# Reading the interface of a minibinder against an ESAT-6-like protein

The starting design is a 74-residue minibinder whose two helices, joined by a loop, lie against the helices of an ESAT-6-like protein from Actinomycetes.

Target sequence: MADLYVDEGELQSLSSTLSQRVDHMEAIIDNVPMTSAYLANNWEGEAARAAFNRMRMTEEALRETAEALSRARQLLDEAIRTYEETEQTVSSLWSL

Starting design: MSEEVREQLDELIEEAEDLFDFIIRWKRYLRRLYGSDPYPGDDRGREVIEAADKVEEKFKELIEILEEERRAAE

The binder's first helix runs along the target from Tyr38 to Val6, presenting Leu12, Leu19, Phe22 and Trp26. The second follows the target from Thr82 to Arg54, presenting Val48, Val55, Phe59 and Leu62. Hydrogen bonds and salt bridges flank this largely nonpolar contact.

Nothing here has been assayed: every structure and every effect on binding is a model's prediction. Each step makes a mutation in the template, meaning the best design so far, and is judged against it.

## Leu19Phe

The binder with Leu19Phe should bind the target about as avidly as the template. Leu19, in the first helix, rests against the target's Arg21 and Met25. Phenylalanine keeps Arg21 and trades Met25 for the target's Leu69, while the binder's Arg44 stops packing on target Thr82. One nonpolar contact seems to stand in for another, and the template keeps leucine.

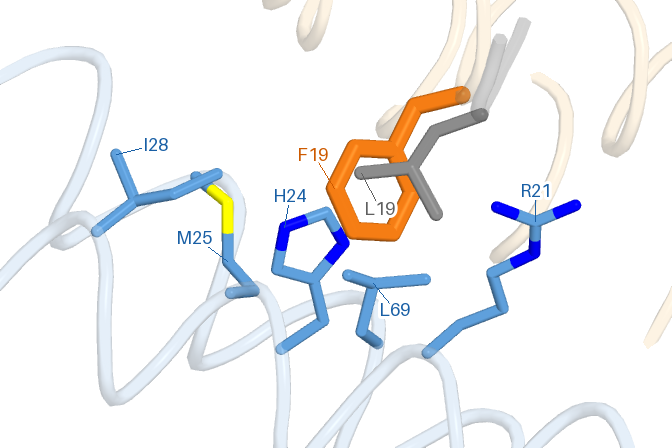
Leu19Phe beside target Arg21, Met25 and Leu69, with the old side chain gray, the new one orange and target residues blue. The close-ups each come from a single predicted structure, whose polar contacts are dashed; the discussion ignores those that don't recur across predictions.

## Lys58Ala

Lys58Ala gives a worse predicted binder. Lys58, in the second helix, forms a salt bridge with the target's Glu64 and lies against its Thr65. Alanine has neither the charge nor the reach for this, which may be why the variant cannot be placed reliably on the target. Lysine stays.

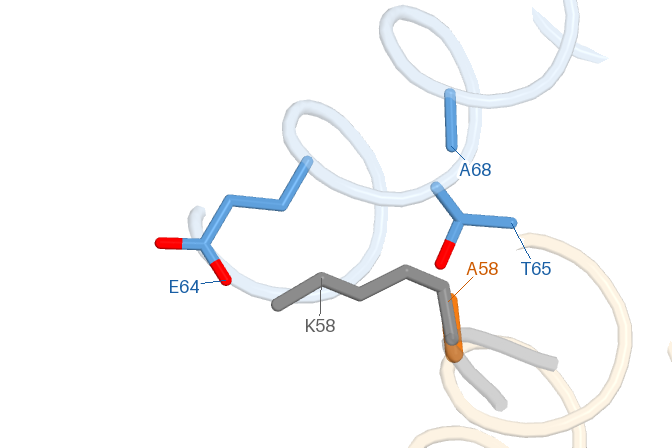
Lys58Ala with target Glu64, Thr65 and Ala68.

## Leu62Ile

Leu62Ile is predicted to weaken binding. The binder's Leu62, in the second helix, nestles against the target's Ala61, Leu62 and Thr65; with isoleucine, the binding arrangement is uncertain. The two are equally large, but isoleucine branches next to the backbone and favors helices less, so shape probably matters here. The mutation is dropped.

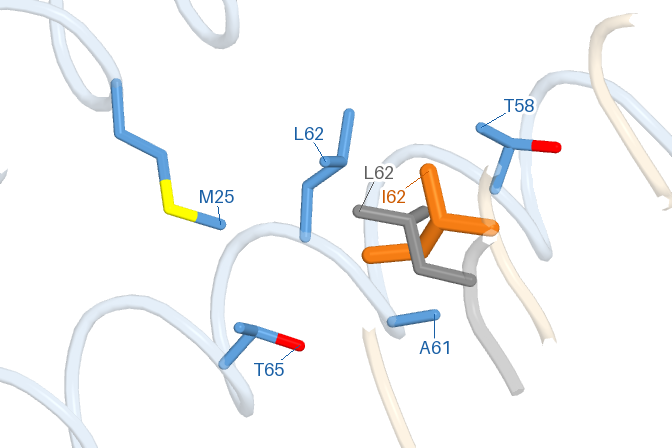
Leu62Ile with target Ala61, Leu62 and Thr65.

## Leu19Met

With Leu19Met, the template is expected to be roughly matched as a binder. Methionine keeps the target's Arg21 but lets go of its Met25. The binder's Phe22 and Arg44 also lose their packing on target Leu18 and Thr82, respectively. These losses carry no evident cost, and a long, flexible nonpolar chain appears adequate. The template is unchanged.

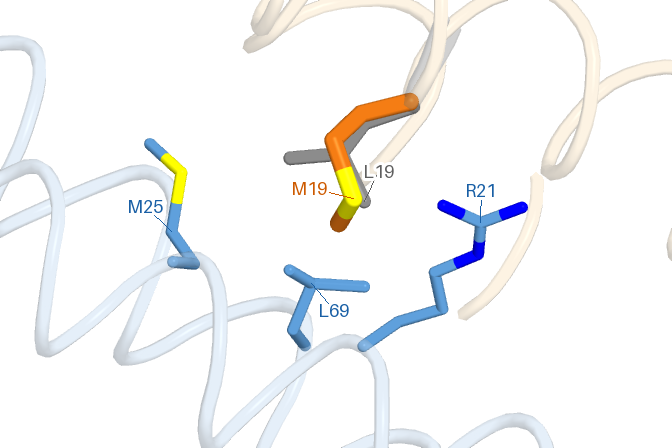
Leu19Met with target Arg21, Met25 and Leu69.

## Leu62Gln

For Leu62Gln, predicted binding goes down. No dependable complex emerges. Glutamine brings an amide to the patch around the target's Ala61 and Leu62, where it would probably give up water without finding good hydrogen-bond partners. Leucine is retained.

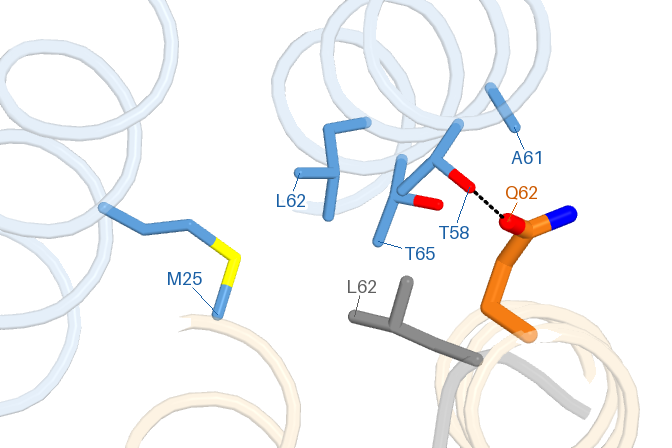
Leu62Gln with target Ala61, Leu62 and Thr65.

## Ser2Val

The binder carrying Ser2Val should bind about as well as the template. Ser2, at the start of the first helix, only grazes the target's Trp43, and valine makes no lasting contact. Elsewhere, binder Leu12 gains the target's Leu62, and binder Arg44 loses its hydrogen bond to target Thr82. This end position seems to contribute little, and serine stays.

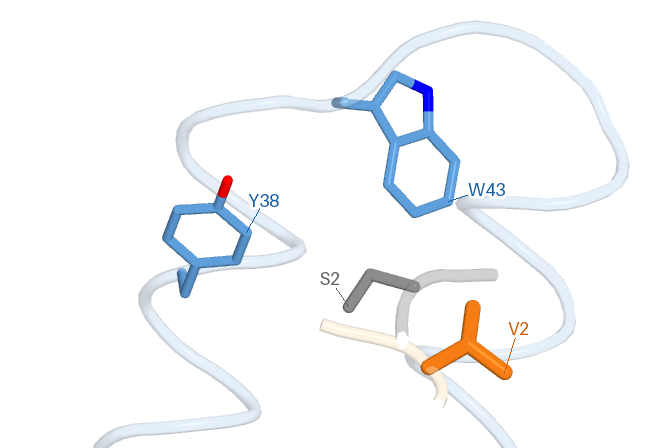
Ser2Val with target Tyr38 and Trp43.

## Tyr39Val

Tyr39Val brings no clear change in predicted binding. Tyr39, in the binder's loop, leans on the target's Tyr83, whereas the shorter valine has no steady partner. That aromatic contact is apparently dispensable, but removing it gains nothing, so the template keeps it.

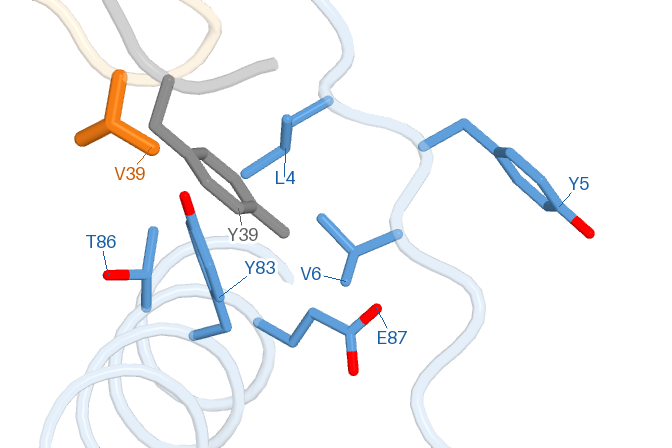
Tyr39Val with target Val6, Tyr83 and Thr86.

## Leu12Lys

Leu12Lys is expected to weaken binding. Leu12, in the first helix, covers the target's Ile28, and with lysine the binder's placement becomes doubtful. A charged amine is likely a poor partner for this hydrocarbon surface. The mutation is set aside.

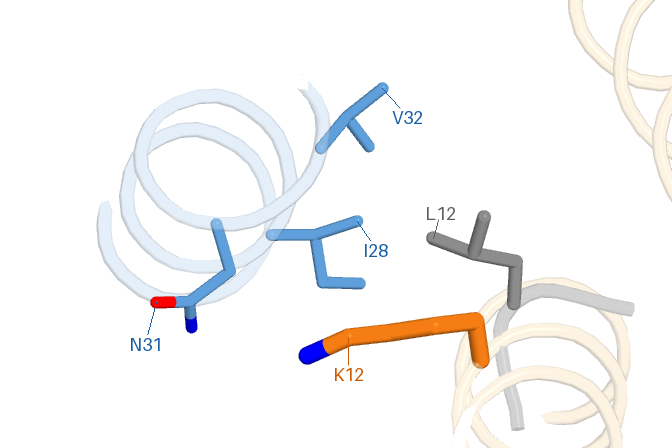
Leu12Lys with target Ile28, Asn31 and Val32.

## Trp26Asp

With Trp26Asp, the template is predicted to be outperformed as a binder. Trp26, in the first helix, spans the target's Leu14, Leu18, Ala72 and Leu76. Aspartate keeps only the first two but forms a salt bridge with the target's Arg21. Binder Arg44 also gains a salt bridge to target Glu78. Meanwhile, binder Glu15 stops packing on target His24, and binder Phe22 leaves target Thr17 and Leu18.

Swapping a large ring for a small acid on a leucine-rich surface looks risky, but pairing with the nearby arginine plausibly repays the lost packing. This variant becomes the template.

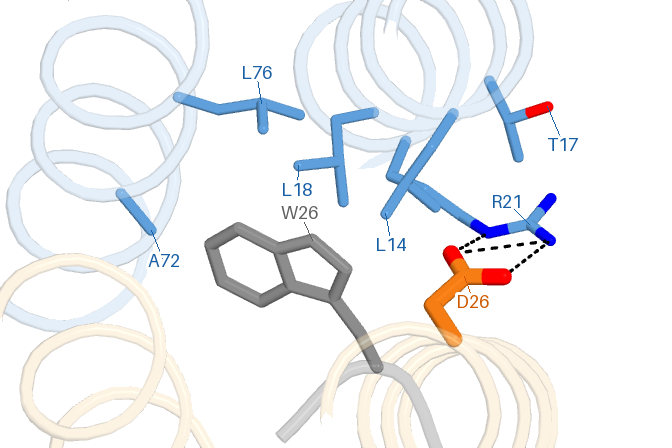
Trp26Asp with target Leu14, Leu18, Arg21, Ala72 and Leu76.

## Leu19Thr

For Leu19Thr, predicted binding falls sharply, and the complex cannot be modelled with confidence. Phenylalanine and methionine were tolerated here, so threonine is probably too short and polar to cover the target's Met25 and the hydrocarbon stem of its Arg21. Leucine remains.

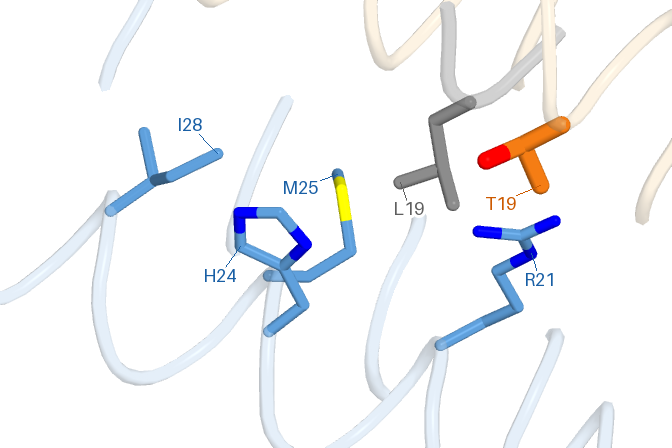
Leu19Thr with target Arg21, His24, Met25 and Ile28.

## Leu62Arg

The binder with Leu62Arg should bind far less avidly than the template. It finds no convincing position on the target. Arginine would push a bulky charged group against the target's Ala61, Leu62 and Thr65. Together with isoleucine and glutamine, it suggests a site that needs both the shape and the nonpolar character of leucine, which stays.

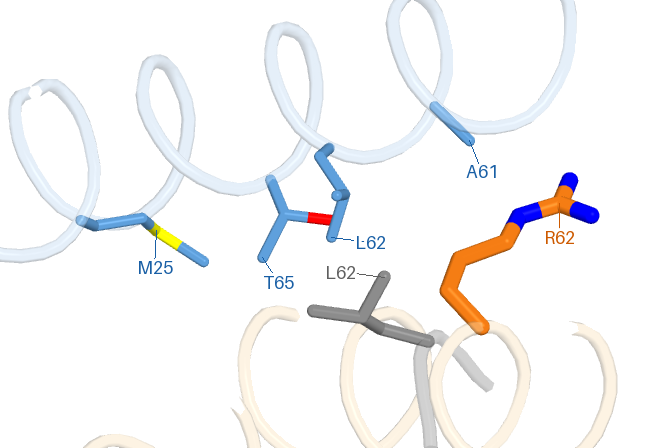
Leu62Arg with target Met25, Ala61, Leu62 and Thr65.

## Asp26Leu

Asp26Leu yields a worse predicted binder. Leucine still touches the target's Leu14 and Leu18 but cannot form the salt bridge with its Arg21, and the bridge from binder Arg44 to target Glu78 also disappears. Binder Phe22 regains target Thr17 and Leu18, and binder Ile65 gains target Thr58, yet this does not compensate. Aspartate now beats two nonpolar residues, which supports the inference that its charge matters. It is kept.

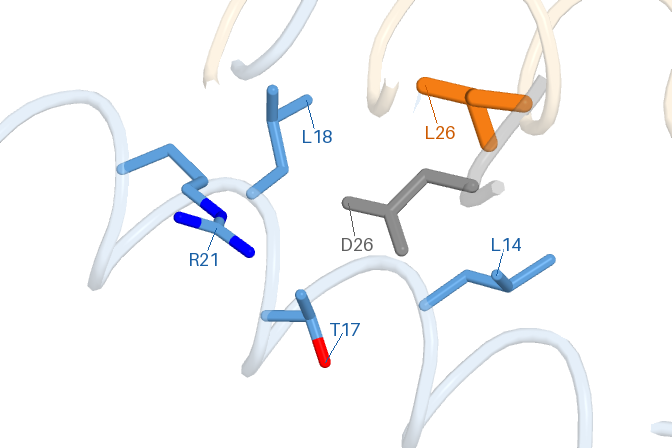
Asp26Leu with target Leu14, Thr17, Leu18 and Arg21.

## Leu66Glu

Leu66Glu is predicted to weaken binding greatly, leaving the binder's position unresolved. In this template, Leu66 of the second helix only brushes the target's Thr58, too little to explain the drop. It may help hold the binder's helices together, a role glutamate would fill poorly. The mutation is discarded.

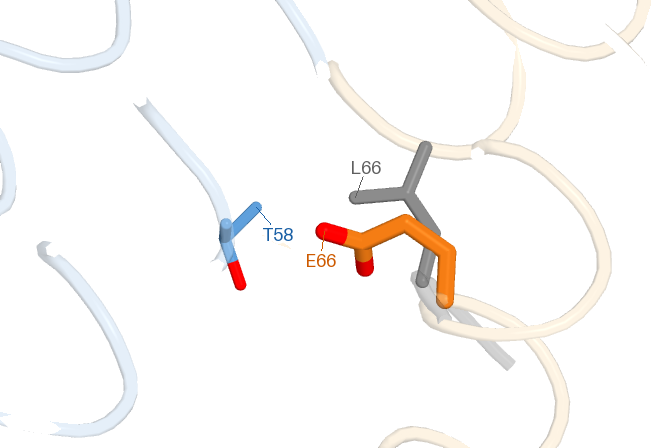
Leu66Glu near target Thr58, with the variant laid onto the earlier design's pose.

## Pro38Ser

Against Pro38Ser, the template is expected to be much the better binder. Pro38, in the binder's loop, has no lasting contact with the target, yet the serine variant lacks a trustworthy binding mode. Contacts do not account for this; proline may restrain the loop and so keep the helices aligned. Proline stays.

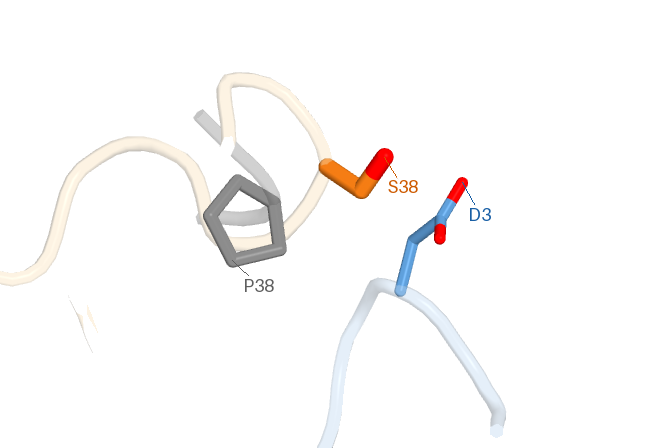
Pro38Ser and target Asp3, with the variant superposed on the earlier design's pose.

## Arg44Glu

For Arg44Glu, predicted binding goes up. Arg44, early in the second helix, forms a salt bridge with the target's Glu78 and lies against its Ala79 and Thr82. Glutamate keeps the packing and loses the bridge, while distant binder Ala72 gains the target's Arg54. These contacts do not readily explain the improvement, but the bridge is evidently not required. The mutation joins Trp26Asp in the template.

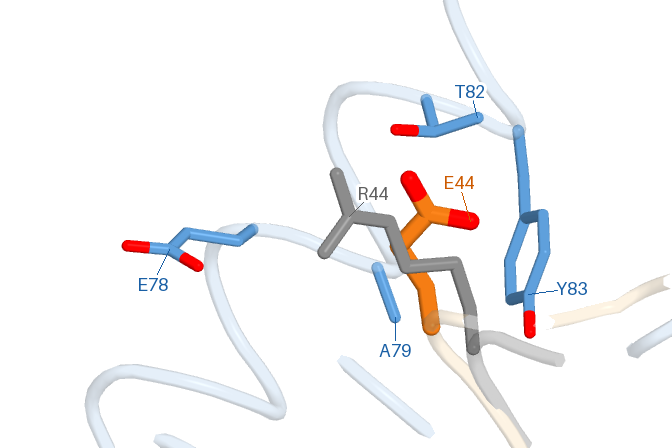
Arg44Glu with target Glu78, Ala79, Thr82 and Tyr83.

## Glu69Phe

The binder with Glu69Phe should bind more avidly than the template. Glu69, late in the second helix, lies along the target's Arg54 and forms a salt bridge with it. Phenylalanine gives up the bridge but stays against Arg54 and also reaches the target's Ala51 and Met55. Covering this nonpolar surface is probably worth more than the charge pair. Elsewhere, binder Glu4 regains packing and a hydrogen bond with target Tyr38, while binder Glu61 comes close to the like-charged target Glu64. The mutation is carried forward.

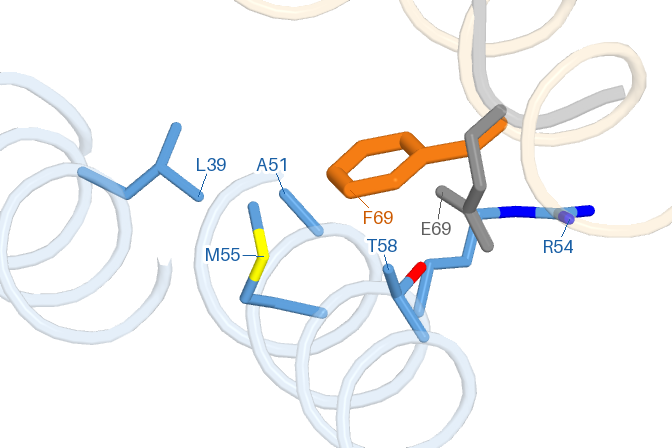
Glu69Phe with target Ala51, Arg54 and Met55.

## Leu19Asn

Leu19Asn makes a far worse predicted binder, with no reliable fit to the target. Leu19 now touches the target's Arg21, His24 and Met25. Asparagine is close to leucine in outline but polar and less suited to a helix. As with threonine, the likely problem is the loss of nonpolar cover. The template keeps leucine.

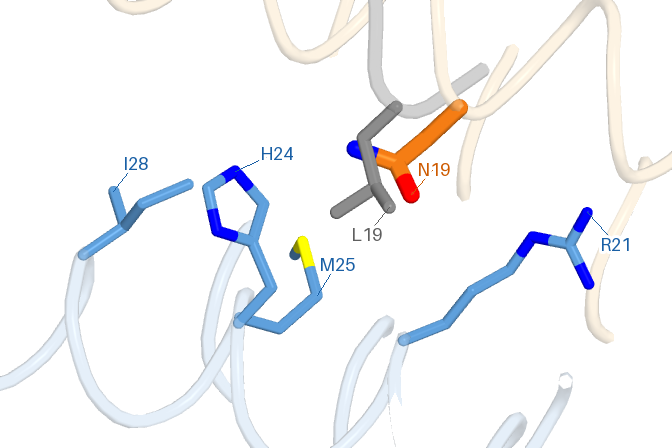
Leu19Asn with target Arg21, His24, Met25 and Ile28.

## Val48Leu

Val48Leu is expected to weaken binding. Both residues, in the second helix, meet the target's Leu75 and Leu76. Binder Glu44 gains a hydrogen bond to target Thr82, but in the first helix, Leu19, Asp26 and Leu33 lose the target's His24, Leu18 and Glu10, respectively. The extra bulk may lever that helix slightly away from the target. Valine stays.

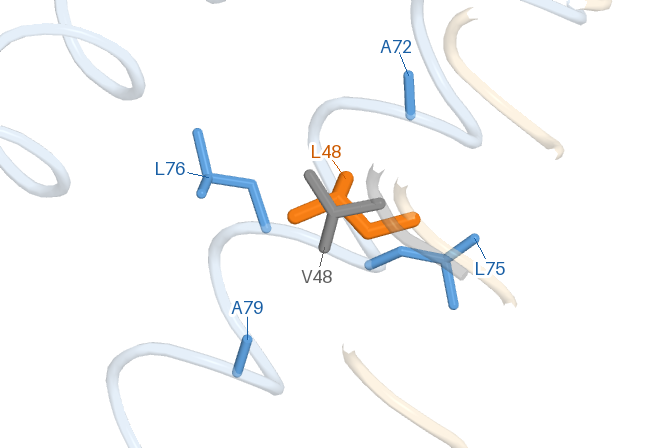
Val48Leu with target Ala72, Leu75, Leu76 and Ala79.

## The final design

The best design carries Trp26Asp, Arg44Glu and Glu69Phe. It is predicted to bind far better than the starting design, and its interface is modelled with confidence.

Final design: MSEEVREQLDELIEEAEDLFDFIIRDKRYLRRLYGSDPYPGDDEGREVIEAADKVEEKFKELIEILEEFRRAAE

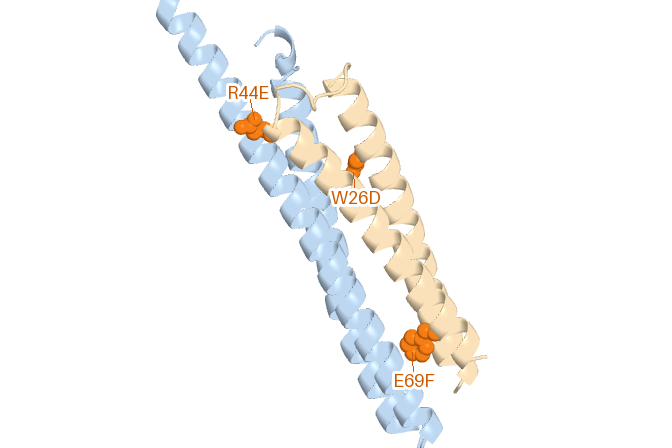
The final complex, with the target pale blue, the binder pale orange and the side chains that differ from the start as orange spheres.

## What the target wants from a binder

The predictions favor a closely fitted nonpolar core. They prefer leucine at binder position 12, at position 62 against the target's Ala61 and Leu62, and at position 66. Position 19, over target Met25, accepts leucine, methionine or phenylalanine. Position 48, over target Leu75 and Leu76, does better with valine than leucine, while position 69 benefits from an aromatic ring across target Ala51, Arg54 and Met55.

Charges are favored at particular sites: binder Asp26 beside target Arg21, and binder Lys58 beside target Glu64. Not every salt bridge is worth keeping, since predicted binding improves when those at binder positions 44 and 69 give way to glutamate and phenylalanine, respectively. Binder positions 2 and 39 both tolerate valine.

The predictions argue against polar or charged residues at binder positions 12, 19, 62 and 66, branching near the backbone at 62, and extra bulk at 48. They also favor keeping the loop's Pro38, even though it makes no steady contact with the target.